The target is a C_GCAxxG_C_C family protein from Methanoregulaceae: MAKADEAVTSFKRGFSCSQAVLSCYSEELGLDRDVANRVACGFGGGIARMGNICGAVAGAIMVIGMKRGTTRPDDTAARERTYALVQQFIRDYTTKNGSIACPDLLGHDMADPVQFKEALEKKVAARICPGLVEDAVTVLERILNE

The starting antibody Fv, numbered sequentially along each chain: VH: QVQLVQSGAEVKKPGESVKVSCKASGYTVHLGLLHWVRQAPGQGLEWMGWILKMQGDIQYNEKFKGRVTITADKSTSTAYMELSSLRSEDTAVYYCARISTGGGYWGQGTTVTVSS VL: DIQMTQSPSSLSASVGDRVTITCKASQNIGNSFAWYQQKPGKAPKLLISSAFGQASGVPSRFSGSGSGTDFTLTISSLQPEDFATYFCQQNLGGRWTFGQGTKVEIK

All structures and binding outcomes here are computed predictions, with no measurements behind them.

Light-chain Ser32 and Asn91 graze target Lys96, and Asn91 also grazes Thr95. Is predicted binding impaired by S32R+N91L?

Result: Yes, impaired. Arg32 forms a salt bridge with target Asp135 but approaches the like-charged Lys96, which loses its hydrogen bond from light-chain Asn31. Repulsion may outweigh the new pairing.

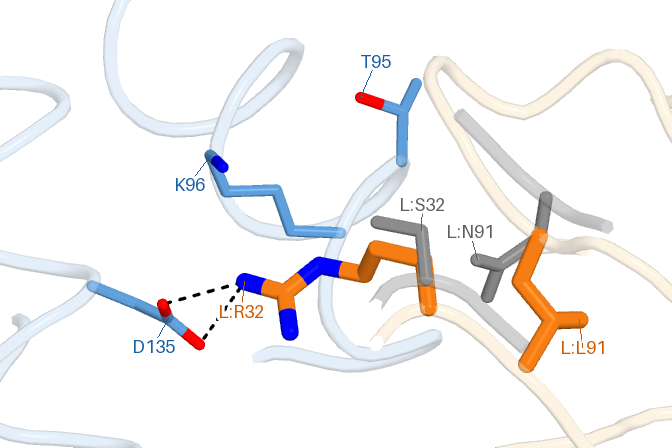
Light-chain S32R+N91L near target Thr95, Lys96 and Asp135, with old side chains gray, new ones orange and target residues blue. These views use one predicted model apiece and draw its polar contacts as dashes; the discussion ignores those that don't recur across predictions.

Heavy-chain Gly32 brushes target Gly98 and Ser99, while heavy-chain Arg98 forms a salt bridge with target Asp104. How does predicted binding shift, if at all, with G32P+R98F?

Result: Sharply downward, with no reliable pose to inspect. Proline may distort the loop, and phenylalanine offers the aspartate no polar partner.

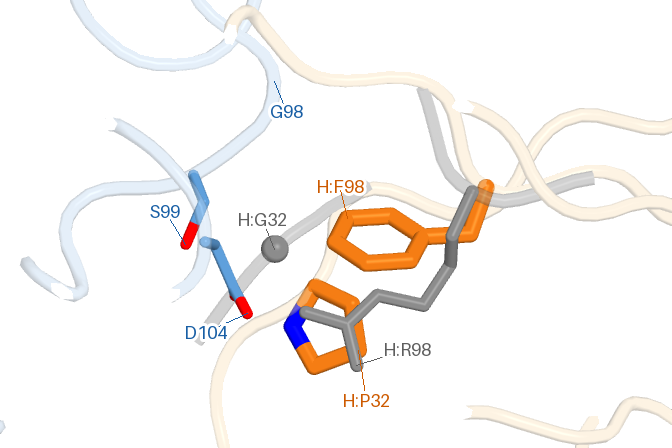
Heavy-chain G32P+R98F beside target Gly98, Ser99 and Asp104.

Light-chain Phe52 rests against target Ile128, Gly131 and Leu132, its backbone bonding to Arg127. What is the verdict on F52E?

Result: Favourable: predicted binding improves, and this mutant becomes the incumbent. Glu52 makes no lasting contact, but light-chain Ser56 and Asn91 gain hydrogen bonds to the backbone of target Gly107 and Lys96, respectively. Removing the ring may let the light chain settle differently.

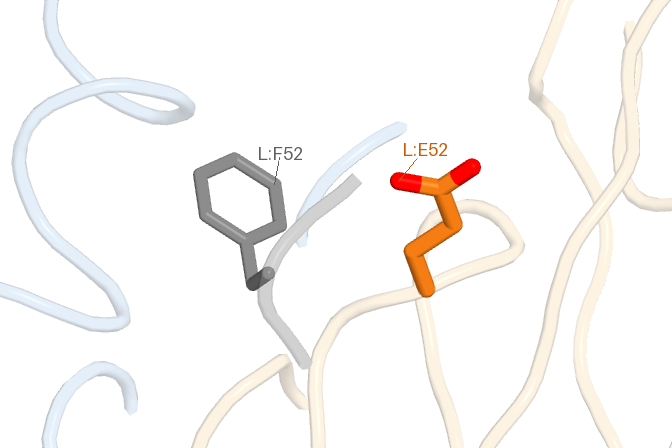
Light-chain F52E, with the old binder overlaid on the new pose.

Heavy-chain Arg98 pairs with target Asp104, and light-chain Gly53 has no stable contact. Does R98Y+G53V sacrifice predicted binding strength?

Result: No, it improves, and both replacements are kept. Tyr98 packs against and hydrogen-bonds to target Ser99 and Asp104, while Val53 meets the hydrophobic Ile128. Either could outweigh the lost salt bridge.

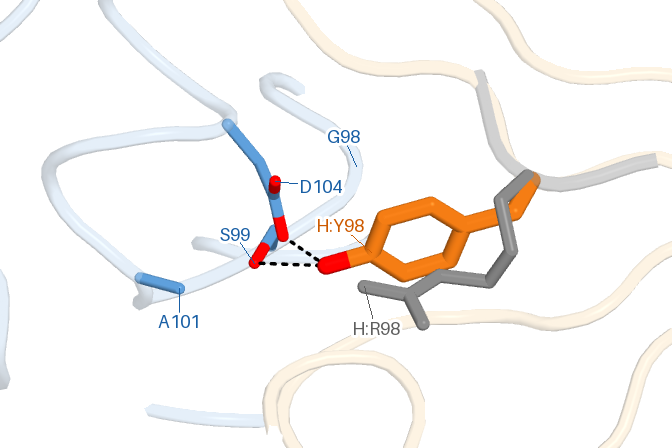
Heavy-chain R98Y among target Gly98, Ser99, Ala101 and Asp104.

Heavy-chain Gly32 skims target Gly98 and Ser99. Light-chain Ser50 skims target Lys96, while Ser56 and Asn91 hold their bonds to the target backbone. After heavy-chain G32D with light-chain S50L+S56E+N91M, does predicted binding go down?

Result: Yes, steeply. Glu56 reaches target His108 and Lys122 but also nears the acidic Glu118. Both backbone bonds vanish, and the other new residues make glancing contact at most. Heavy-chain Tyr27 and Thr28 lose their hydrogen bonds to target Gly51 and Asp104, suggesting that Asp32 disturbs their loop.

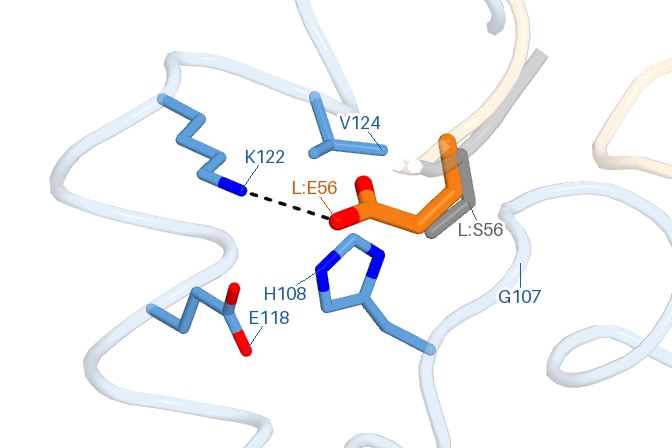
Light-chain S56E near target Gly107, His108, Glu118 and Lys122.

Heavy-chain Tyr27 bonds to target Gly51, Gly32 borders Ser99, and Leu33 lies against Thr94 and Thr95 while pairing backbones with Gly98. Light-chain Val53 touches target Ile128. Assume heavy-chain Y27E+G32D+L33F and light-chain V53T are introduced. Is binding predicted to drop?

Result: Yes, greatly. No trustworthy pose emerges, so contacts cannot identify the cause, although Gly32 is again among the residues replaced.

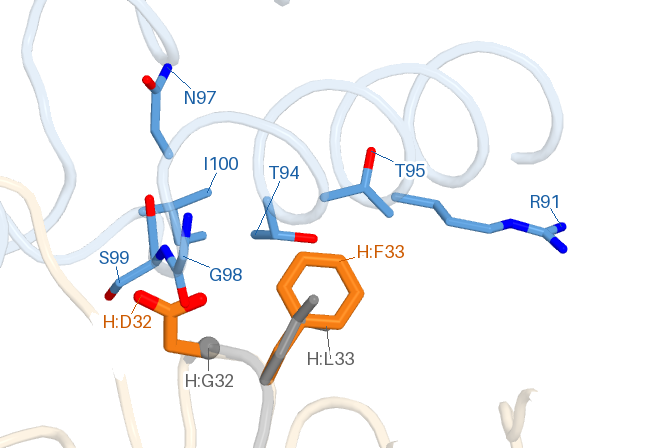
Heavy-chain G32D+L33F overlaid on the incumbent's pose, near target Thr94, Thr95, Gly98 and Ser99.

Heavy-chain Leu31 packs against target Ile100 and Ala101, its backbone bonding to Ser99 and Ile100. Is predicted binding impaired by L31Y?

Result: No, it is roughly preserved, and the incumbent stays. Tyr31 gives up Ala101 but keeps the rest, so this site appears to have room for a ring.

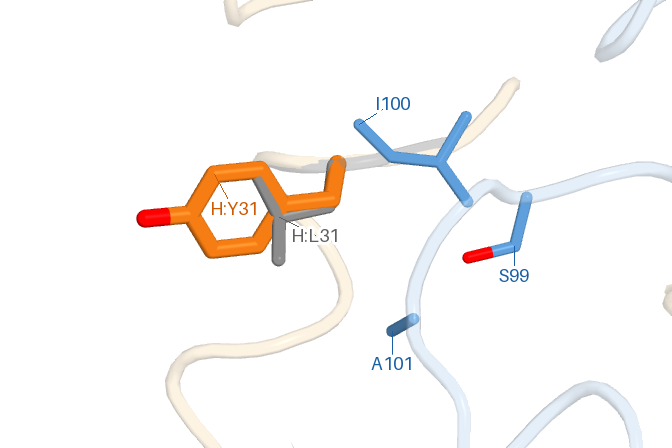
Heavy-chain L31Y beside target Ser99, Ile100 and Ala101.

Heavy-chain Gly32, Ile99 and Gly103 lightly touch the target between Asn97 and Asp104, while Gly102 pairs backbones with target Asp104 and Leu105. How does predicted binding shift with G32S+I99M+G102S+G103A?

Result: Far downward. Ser32 bonds to target Ser99, and Ser102 to the backbone of Asp104, Leu105 and Gly107. However, heavy-chain Tyr27 and Tyr98 lose their bonds to target Gly51 and Ser99. Replacing three glycines may strain the loops more than new bonds can repay.

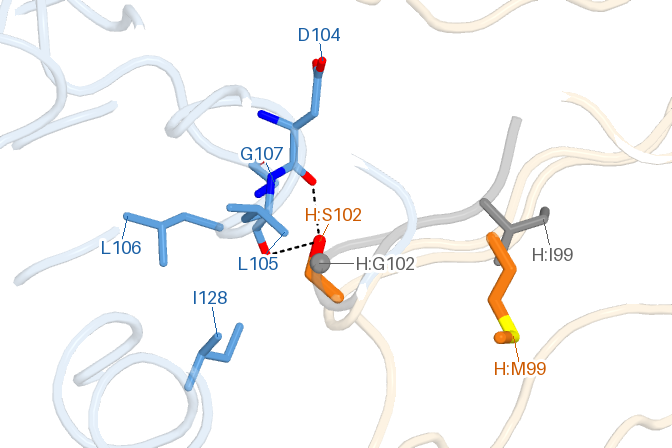
Heavy-chain I99M+G102S, with target Asp104, Leu105, Leu106 and Gly107.

Heavy-chain Leu31 covers target Ile100 and Ala101, Gln55 contacts Gln87 and Ile90, Thr101 bonds to Asn97 and Leu105, and Gly103 brushes Asp104. What is the verdict on L31W+Q55L+T101V+G103S?

Result: Favourable: predicted binding improves, and all four enter the incumbent. Trp31 extends to target Asn52 and Ile53, Leu55 lies along Gln87 and Arg91, Val101 reaches Ile128, and Ser103 bonds to the Asp104 backbone. Broader nonpolar packing plausibly offsets the hydrogen bonds lost at 55 and 101, though no single replacement can be credited.

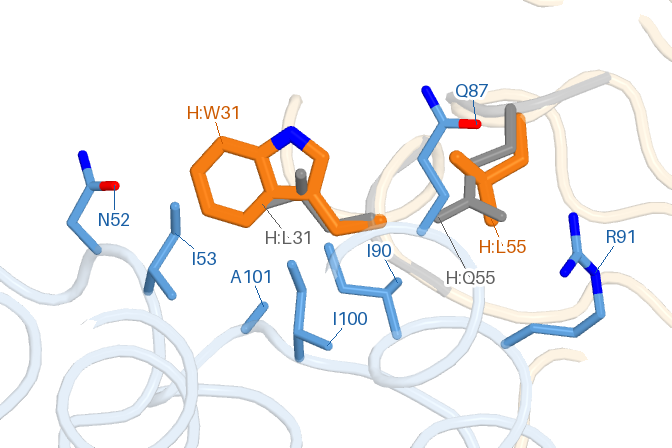
Heavy-chain L31W+Q55L near target Asn52, Ile53, Gln87, Arg91 and Ile100.

Heavy-chain Asp57 forms a salt bridge with target Arg91, Tyr98 holds Ser99 and Asp104, and Ile99 grazes Asn97 and Gly98. Light-chain Trp96 has no regular contact. Does heavy-chain D57T+Y98R+I99M with light-chain W96T sacrifice predicted strength?

Result: Yes. Arg98 regains its salt bridge with target Asp104 but lacks tyrosine's packing, and neutral Thr57 hardly reaches Arg91. These losses are likely causes, though the other replacements could act indirectly.

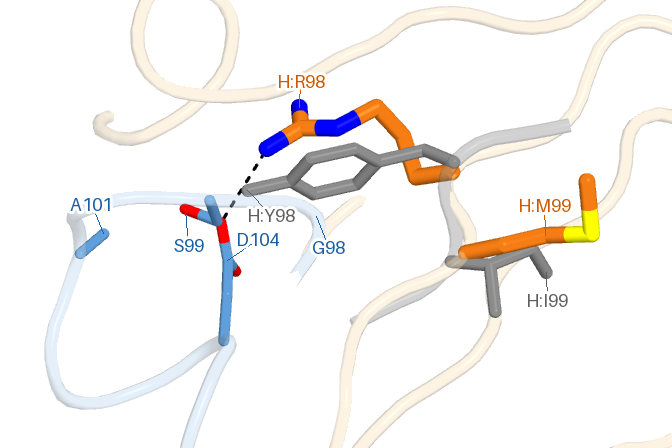
Heavy-chain Y98R+I99M, with target Gly98, Ser99, Ala101 and Asp104.

Heavy-chain Ser100 hydrogen-bonds to the backbone of target Asn97 and Asp104. After S100N, does predicted binding go down?

Result: No, it stays about level, and serine is retained. Asn100 bonds to target Ser99 instead and packs against Gly98, Asp104 and Leu105, apparently an even trade.

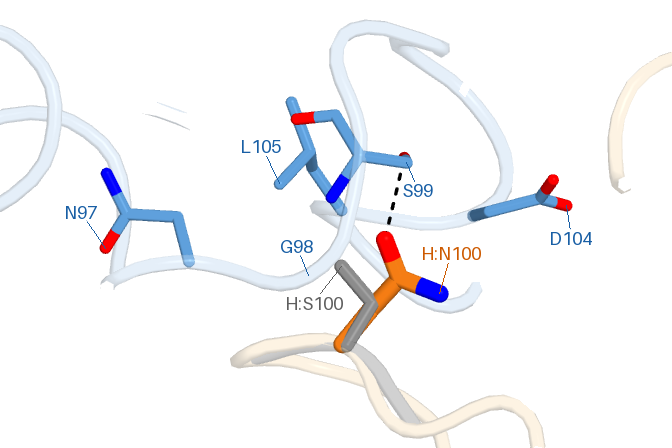
Heavy-chain S100N among target Asn97, Gly98, Ser99, Asp104 and Leu105.

Heavy-chain Tyr98 and Ser100 both engage target Asp104, and also bond to Ser99 and Asn97, respectively. Assume Y98D+S100T is introduced. Is binding predicted to drop?

Result: Yes, by a wide margin. Thr100 keeps a bond to the target Asp104 backbone, but Asp98 loses all stable contact. It is the likelier cause, being short and carrying the same charge as Asp104.

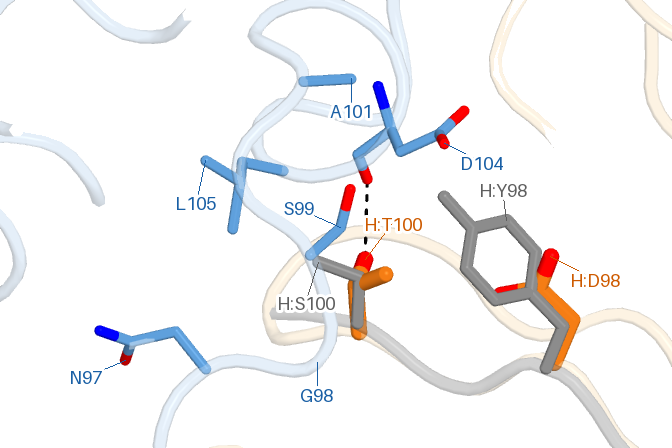
Heavy-chain Y98D+S100T near target Asn97, Ser99, Asp104 and Leu105.

Heavy-chain Met54 nestles against target Ile90 and Ile100. Is predicted binding impaired by M54T?

Result: Yes, impaired. Thr54 holds neither isoleucine, and heavy-chain Trp31 loses target Asn52 and Ala101. Threonine is probably too short and polar for this hydrophobic patch.

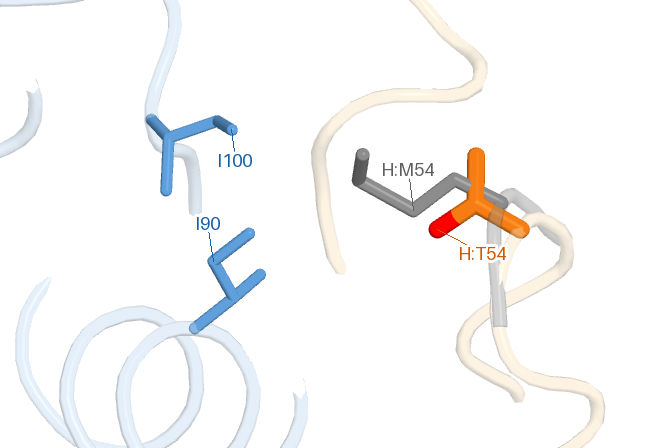
Heavy-chain M54T beside target Ile90 and Ile100.

Heavy-chain Leu33 leans on target Thr94 and Thr95, and Gly102 pairs backbones with target Leu105. How does predicted binding shift with L33R+G102K?

Result: Strongly downward. Arg33 adds hydrogen bonds to both threonines and the target Arg91 backbone. Lys102 packs against Leu105, Leu106 and Ile128 but approaches the positive Arg127, while light-chain Val53 loses Ile128. Repulsion and the cost of burying charges may overwhelm the added contacts.

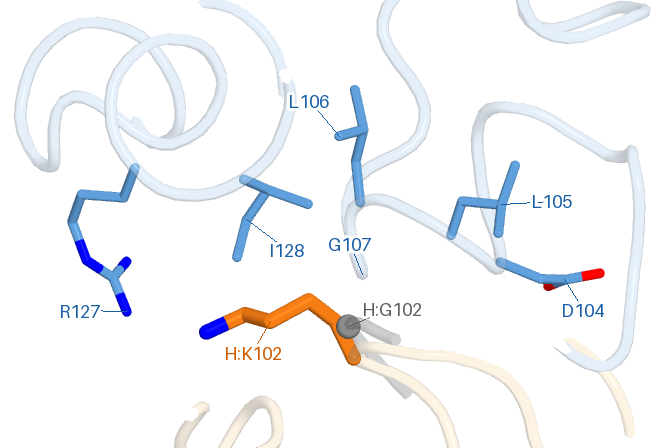
Heavy-chain G102K near target Leu105, Leu106, Arg127 and Ile128.

Heavy-chain Ile99 just brushes target Asn97 and Gly98, as light-chain Gly93 does target Thr95. What is the verdict on I99L+G93S?

Result: Unfavourable, with weaker predicted binding. Leu99 makes the same faint contacts and Ser93 no consistent ones, which leaves the decline unexplained.

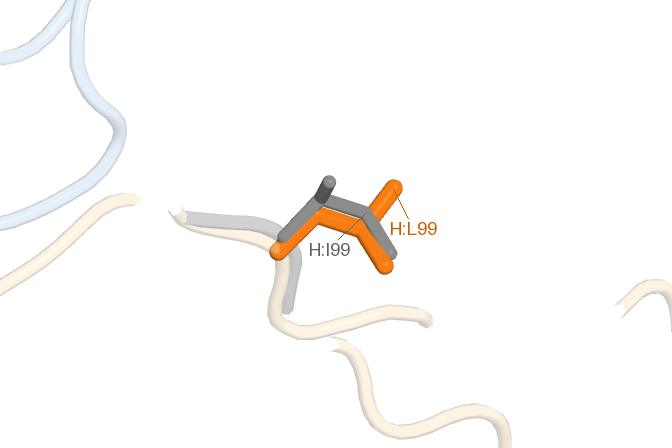
Heavy-chain I99L, with no target residue near enough to draw.

The best design carries heavy-chain L31W+Q55L+R98Y+T101V+G103S and light-chain F52E+G53V. It has a confidently modelled interface and is predicted to bind far better than the start: VH: QVQLVQSGAEVKKPGESVKVSCKASGYTVHWGLLHWVRQAPGQGLEWMGWILKMLGDIQYNEKFKGRVTITADKSTSTAYMELSSLRSEDTAVYYCAYISVGSGYWGQGTTVTVSS VL: DIQMTQSPSSLSASVGDRVTITCKASQNIGNSFAWYQQKPGKAPKLLISSAEVQASGVPSRFSGSGSGTDFTLTISSLQPEDFATYFCQQNLGGRWTFGQGTKVEIK

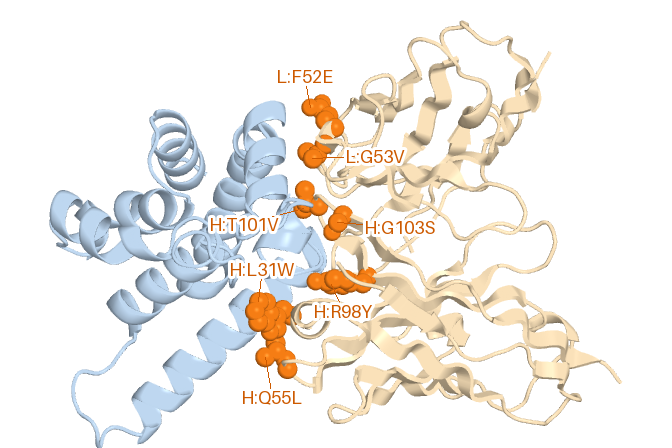
The final complex, with the target pale blue, the binder pale orange and changed side chains as orange spheres.

The predictions favour a binder that follows the target from Asn97 to Leu105 with backbone hydrogen bonds and surrounds them with nonpolar packing. On the heavy chain, that means tyrosine at 98 against target Ser99 and Asp104, serine or asparagine at 100, and a long hydrophobic residue at 54 for target Ile90 and Ile100. The best design also has heavy-chain Trp31 reaching target Ile53, Leu33 on Thr94 and Thr95, and an acidic Asp57 facing Arg91. On the light chain, glutamate is preferred to phenylalanine at 52, and polar Ser56 and Asn91 bond to the target backbone. Valines at heavy-chain 101 and light-chain 53 cover target Ile128.

The predictions disfavour positive charge near target Lys96 or Arg127, negative charge facing Asp104, and replacing heavy-chain Gly32 or Gly102, although all these changes were tried only in combination with others.